Substitutions in a minibinder against a PadR family regulator

The target is a PadR family transcriptional regulator from Planctomycetota.

Target sequence: MADLVLRRMLLGFMRLHVLYHADKEPTCGTELMHELREHGYDVGPGTLYPMLRELLEAGHLACEARTVAGKRRKNYRATAGGRRLLAAAREKLTELVDEIVHDRDAMKMRRGRGENAGRAKGGRKKSRRES

Starting binder sequence: EINEKVMDVAEDIFEGPDGGKKLGINSKKDAKKKTKEMAKYIKKQNLTKDELKLLKKFAKEFVKNVHPTPSPEQIELRKLYLLGVIKYIEKLIQ

Predicted complex (target, then binder):
């Protein structure tokens, strides 16, 4: 159960990574696989290529076939629609980082900024705030 | 480590023998035709048994993750194509 929820969230993040890198320069499936794995995502072709197809069909990516050394490769690049999606996501990501990473919206996480203990002056007593 | 050769072949399997330019598989006859075309392509890649085993693993993942297409019929035809390709890969491993 928790794995399914986390996996669904990480699949969303992977889409943003794909659009970001495809916007910086045209890229291919193997390059995207390397990039995602460098960020620690456990991803294989069975996840990546359906995701690329989804983004293509939604109009967020464009695909060009090119031949390199007699071998066909597909290069993906972000479209104007993909760039608009990234811009909208950036706004939401900023809010998310502020809240979840930096704990700027109340006491959601004791380690939002670094943690530990000391920040919660009444932290060990949480009685009223958590109830 | 990423095996780029296997990854490229896996991408071609997922997109089909026409490189994805003709979306969808329109009939069982078309699915069988595309399977045969892909089988010829895979044979030309001269993959090792270990590479074929990895390719088979990826192809099985595609069956589980068939992206929604315009219709349920196209989903089933795409699965027919993929299962045919998997069966051919299994023959090459033997």
């Amino acid at each position: 159960m928790a794995d399914l929820v986390l996996r669904r969230m990480l699949l969303g993040f992977m889409r943003l990574h794909v659009l970001y890198h495809a916007d910086k320069e045209p890229t291919c499936g193997t390059e995207l696989m390397h990039e995602l794995r460098e960020h620690g995502y456990d991803v294989g072709p069975g996840t990546l290529y359906p995701m690329l197809r989804e983004l293509l069909e939604a109009g967020h990516l464009a695909c060009e076939a090119r031949t390199v050394a007699g071998k066909r490769r597909k290069n993906y690049r972000a479209t104007a629609g993909g760039r608009r999606l990234l811009a909208a996501a950036r706004e939401k990501l900023t809010e998310l980082v502020d809240e979840i990473v930096h704990d700027r919206d109340a006491m959601k996480m004791r380690r939002g900024r670094g943690e530990n203990a000391g920040r919660a002056k009444g932290g060990r007593k949480k009685s009223r705030r958590e109830s | 480590e990423i095996n780029e050769k296997v990854m490229d072949v896996a991408e071609d399997i997922f997109e089909g023998p026409d490189g994805g330019k003709k979306l969808g598989i329109n009939s069982k006859k078309d699915a069988k035709k595309k399977t045969k075309e892909m089988a010829k392509y895979i044979k030309k890649q001269n993959l090792t048994k270990d590479e074929l085993k990895l390719l088979k693993k990826f192809a099985k993942e595609f069956v589980k993750n068939v992206h929604p297409t315009p219709s349920p019929e196209q989903i089933e035809l795409r699965k027919l194509y993929l299962l045919g390709v998997i069966k051919y890969i299994e023959k090459l491993i033997q």

All structures, and all verdicts on whether binding rises, falls or holds steady, are computed rather than measured.

In the binder's first helix, E11 rests against the target's Y49 and K74 and hydrogen-bonds to its Y76. Does E11->L loosen the binder's hold? Yes, the predicted hold is reduced, so the starting design remains the baseline. The mutant cannot be placed reliably on the target, perhaps because this site needs glutamate's charged, hydrogen-bonding tip.

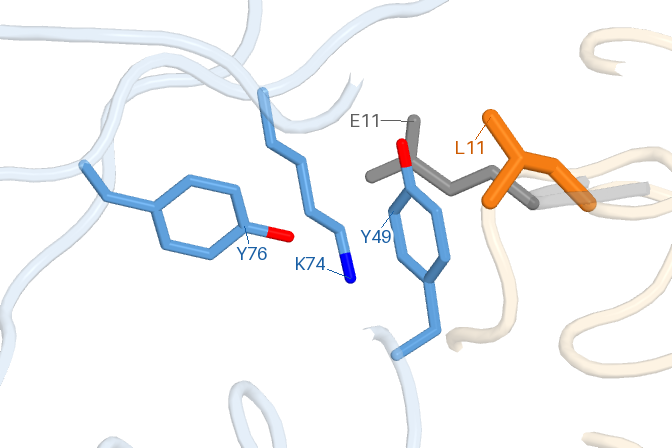
E11->L, with the old side chain in gray, the new one in orange, and target Y49, K74 and Y76 in blue. The close-ups each come from a single predicted structure, whose polar contacts are dashed; some don't hold up in repeat predictions, and the text doesn't count them.

The binder's first-helix E4 touches target T30 and forms a salt bridge with R73, while its loop residue H67 meets target P50 and E54. Is E4->N with H67->F worth pursuing? Not for predicted binding, which is about unchanged. N4 loses the bridge and only grazes T30, and F67 shifts to target R53. New packing elsewhere may offset the losses.

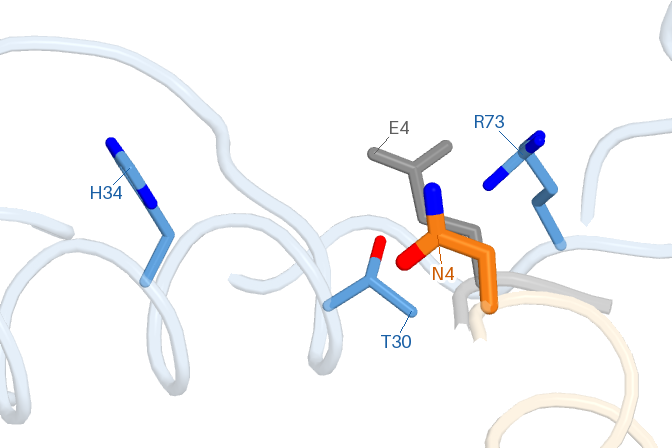
E4->N beside target T30, H34 and R73.

The binder's first-helix D8 pairs with the charges of target K71 and R73, and its third-helix N65 hydrogen-bonds to the backbone of target G46. Is D8->Q with N65->D predicted to strengthen or weaken binding? To weaken it. No dependable bound arrangement emerges. Glutamine lacks the charge and aspartate lacks the amide's hydrogen-bond donor, so either could be responsible.

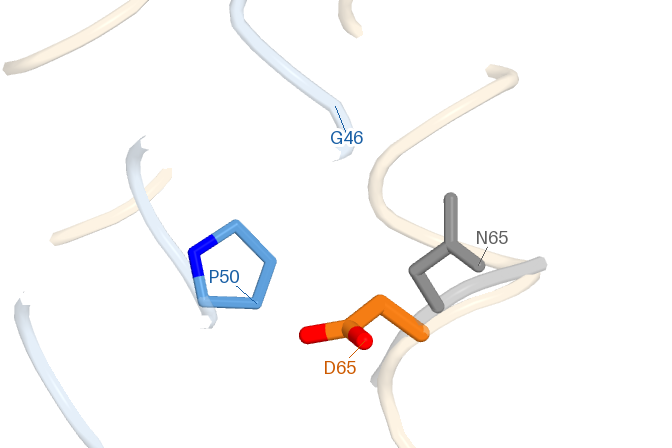
N65->D near target G46 and P50, with the mutant laid onto the baseline's pose.

Binder I2, in the opening loop, lies against target M33 and H34. Would I2->E make binding worse or better? Neither, as modelled. The glutamate forms a salt bridge with target R37, apparently a fair exchange for the hydrophobic contact.

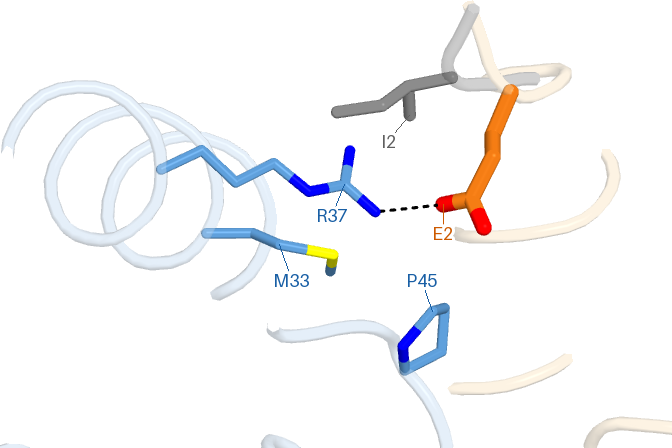
I2->E near target M33, R37 and P45, with the old binder laid onto the new pose.

E15, in the binder's first helix, makes a salt bridge with target R53. Does E15->L reduce the hold? No, the predicted hold becomes far firmer, and this mutant is the new baseline. Leucine settles against target R53 and Y76, while binder F14 and G16 gain backbone hydrogen bonds to target R53 and K74, respectively. Covering arginine's hydrocarbon stem and a tyrosine ring is probably worth more here than a charge pair.

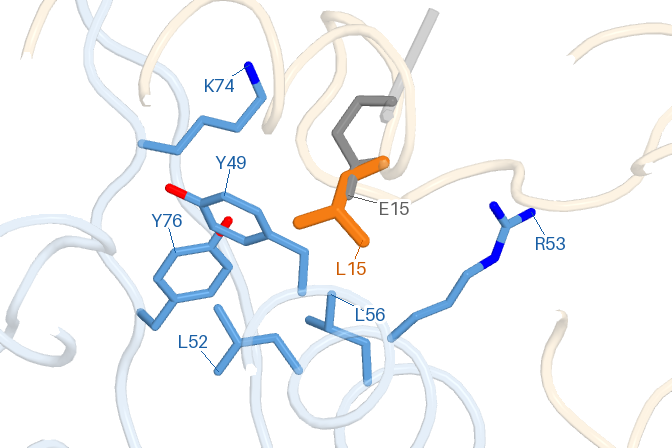
E15->L among target Y49, R53, L56 and Y76.

In the binder's loops, I2 contacts target M33 and H34, and P17 brushes target A65, R72 and K74. Is I2->M with P17->Q worth pursuing? No, it is predicted to bind worse. M2 keeps only M33, Q17 skims R72 and K74, and binder E61 loses its hydrogen bond to target G46. Replacing proline may loosen the loop, but the two effects cannot be separated.

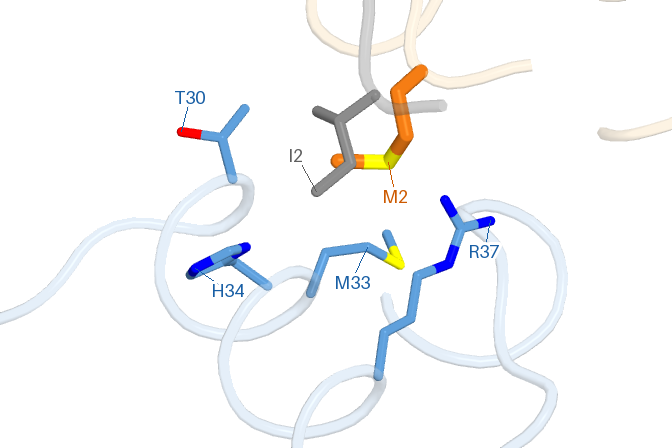
I2->M beside target T30, M33, H34 and R37.

The binder's loop residue K22 has no lasting contact with the target. Is K22->L predicted to strengthen or weaken binding? To strengthen it, and the substitution joins L15 in the baseline. L22 reaches target L56, binder D18 pairs with target R72, and binder D18 and K21 make backbone hydrogen bonds to target K74. A hydrophobic anchor plausibly steadies the whole loop.

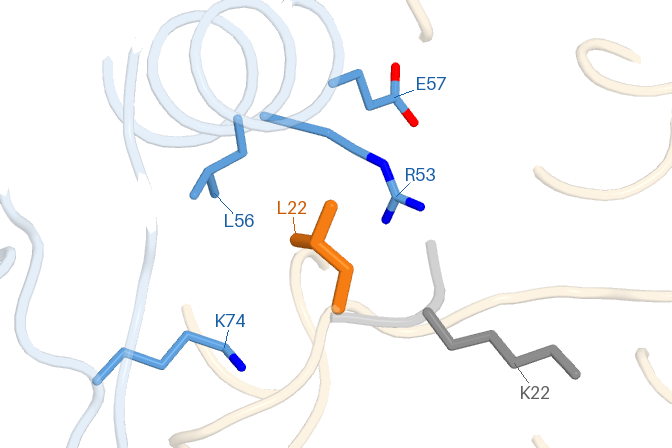
K22->L near target R53, L56, E57 and K74, with the old binder laid onto the new pose.

F58, in the binder's third helix, leans on target P45. Would F58->Y help or hurt? Neither, by prediction, so the baseline stands. Tyrosine keeps the P45 contact, and its hydroxyl seems to add little.

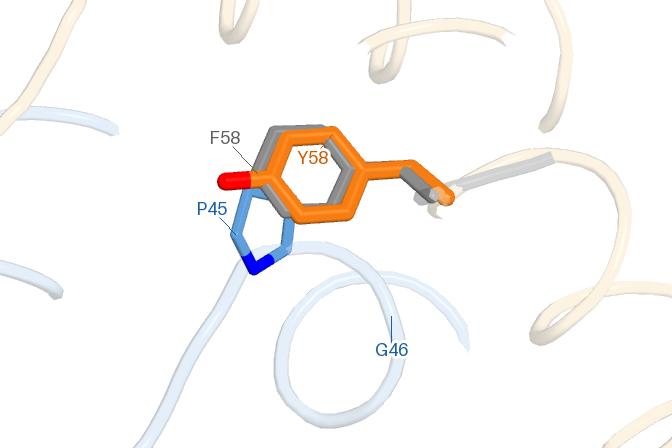
F58->Y beside target P45 and G46.

Along that helix, binder F58 and E61 cover target P45 and G46, respectively. Does F58->L with E61->Y reduce the hold? Yes, the predicted hold is greatly reduced. Both positions keep their partners, although binder D18 loses its links to target R72 and K74. A bulky tyrosine against G46 might shift the binder, but neither substitution is tested alone.

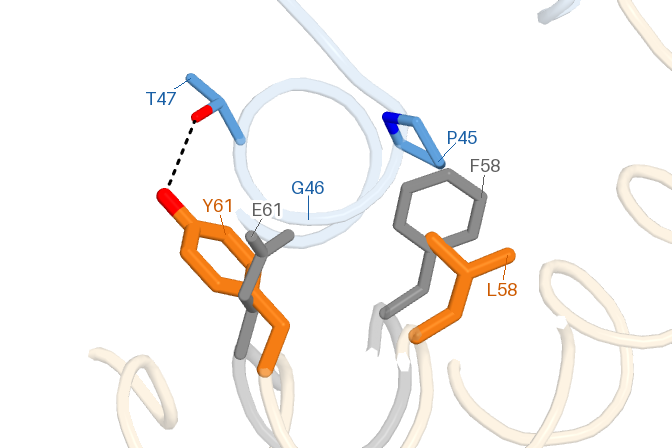
E61->Y and F58->L beside target P45, G46 and T47.

The binder's first-helix F14 sits against target Y49, P50 and R53, with a backbone hydrogen bond to R53. Is F14->N worth pursuing? Not for binding, which is expected to stay about level. Asparagine keeps Y49, P50 and the backbone bond, suggesting the ring is dispensable. Binder D18 and K21 lose their target bonds, and the contacts do not explain why that costs so little.

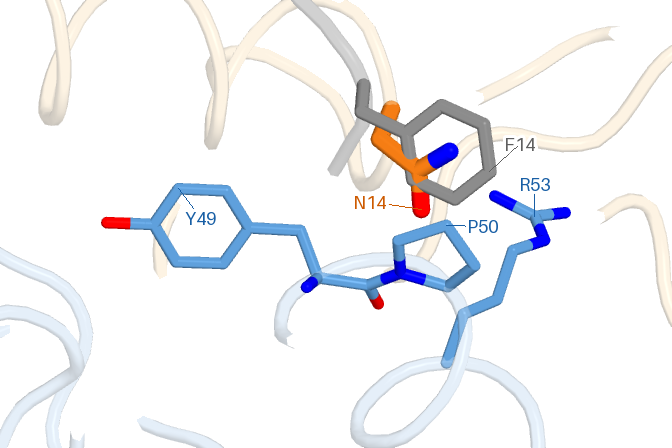
F14->N beside target Y49, P50 and R53.

With binder F14 still on target Y49, P50 and R53, and binder F58 on target P45, is F14->Y with F58->D predicted to strengthen or weaken binding? To strengthen it, and both enter the baseline. Each keeps its partners, while binder M7 regains contact with target Y49. More polar groups may suit these positions, but the contacts offer no clear cause, and neither substitution can take sole credit.

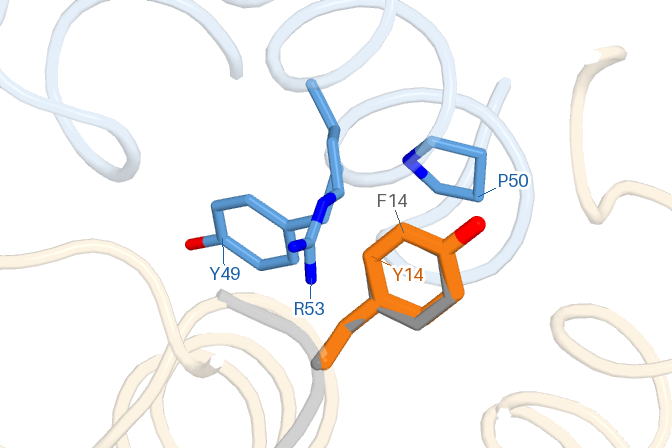
F14->Y beside target Y49, P50 and R53.

The binder's loop residue H67 now touches target E54. Would H67->K make binding worse or better? Neither, in the prediction, and histidine stays. Lysine lands near the similarly charged target R15 with little apparent penalty, so this position probably contributes little.

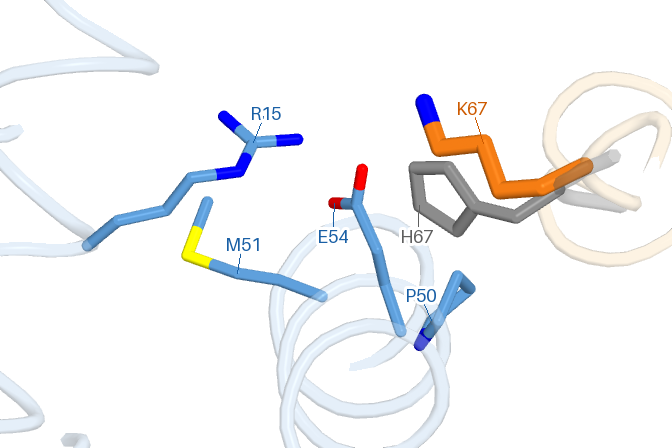
H67->K near target R15, P50, M51 and E54.

Binder E11 now lies against target Y49, forms a salt bridge with R73 and hydrogen-bonds to Y76. Does E11->N loosen the hold? Yes, the computed hold is weaker. Asparagine retains Y49 and Y76 but loses the bridge, and binder L15 slips off Y76. Glutamate's charge and reach both seem useful.

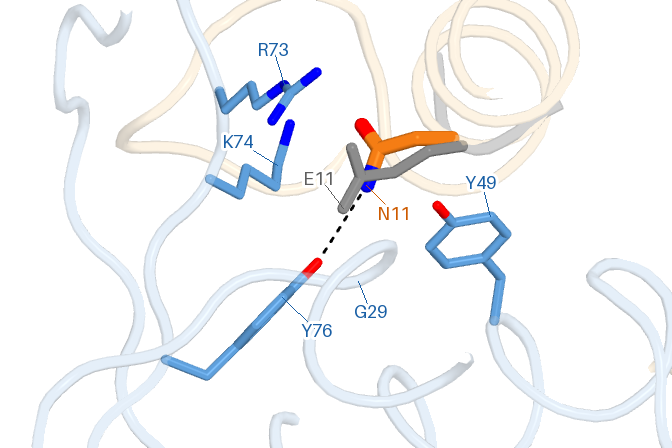
E11->N among target Y49, R73, K74 and Y76.

Is E11->M, replacing that same link to target Y49, R73 and Y76, worth pursuing? No, it is predicted to bind far worse. No trustworthy placement results. Methionine has the length, but presumably cannot satisfy the polar partners.

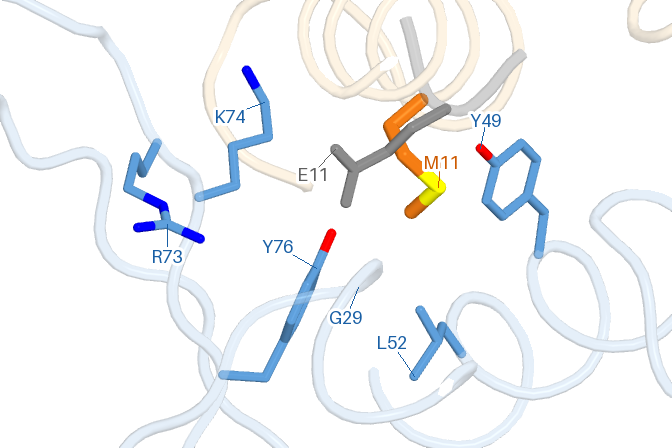
E11->M among target Y49, L52, R73 and Y76.

On this baseline, where binder E11 engages target R73 as well as Y49 and Y76, is E11->L predicted to strengthen or weaken binding? To weaken it greatly. Again the binder's placement is uncertain. Like methionine, leucine offers neither the charge nor the hydrogen bond, which may explain why both fare worse than asparagine.

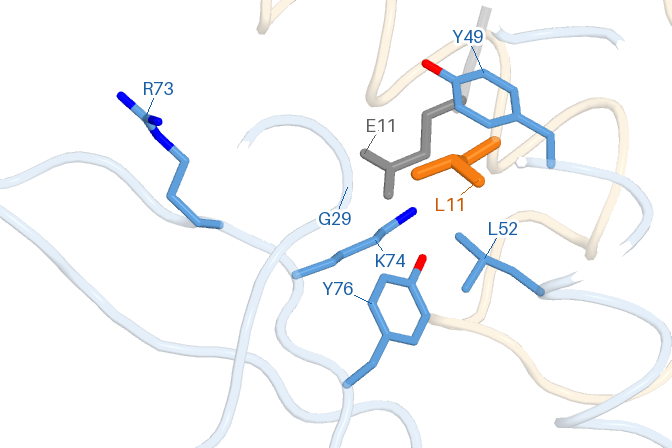
E11->L among target Y49, L52, R73 and Y76.

The binder's loop residue K21 makes a backbone hydrogen bond to target K74. Would K21->G make binding worse or better? Worse, as modelled, so lysine stays. Glycine loses that bond and merely brushes target R53, while binder L22 leaves target L56. Added flexibility probably lets the loop drift.

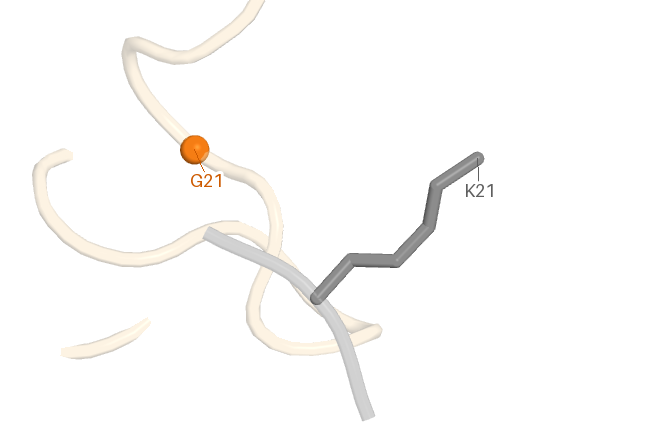
K21->G, with the old binder laid onto the new pose and no target residue close enough to draw.

Which design is best overall? The one carrying F14->Y, E15->L, K22->L and F58->D, which has a confidently modelled interface and is predicted to bind far better than the start.

Its sequence: EINEKVMDVAEDIYLGPDGGKLLGINSKKDAKKKTKEMAKYIKKQNLTKDELKLLKKDAKEFVKNVHPTPSPEQIELRKLYLLGVIKYIEKLIQ

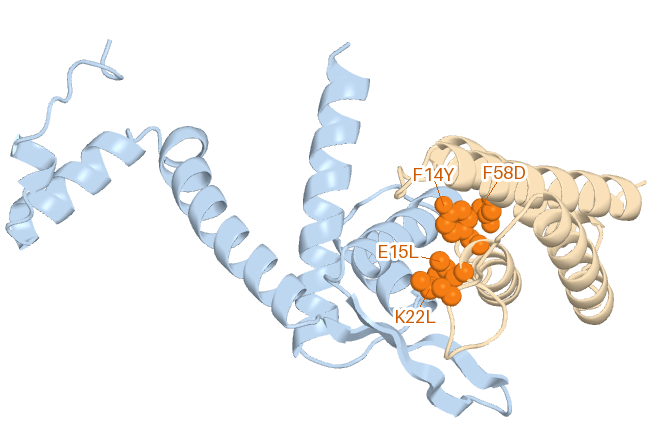
The whole final complex, with the target pale blue, the binder pale orange and the substituted side chains as orange spheres.

What does this target want from a binder? The predictions favor glutamate at binder position 11, meeting target Y49, R73 and Y76. They favor leucine at 15, against target R53 and Y76, and leucine at 22, against target L56, with the intervening loop making backbone hydrogen bonds to target K74. Tyrosine at 14 and aspartate at 58 are favored as a pair. Binder M7 and F62 also pack around target Y49, though neither is varied, while positions 2 and 67 tolerate some change.

What should be avoided? The predictions disfavor uncharged replacements for binder E11, especially hydrophobic ones, and glycine at 21. They also go against D8->Q with N65->D, I2->M with P17->Q, and most strongly among the pairs, F58->L with E61->Y.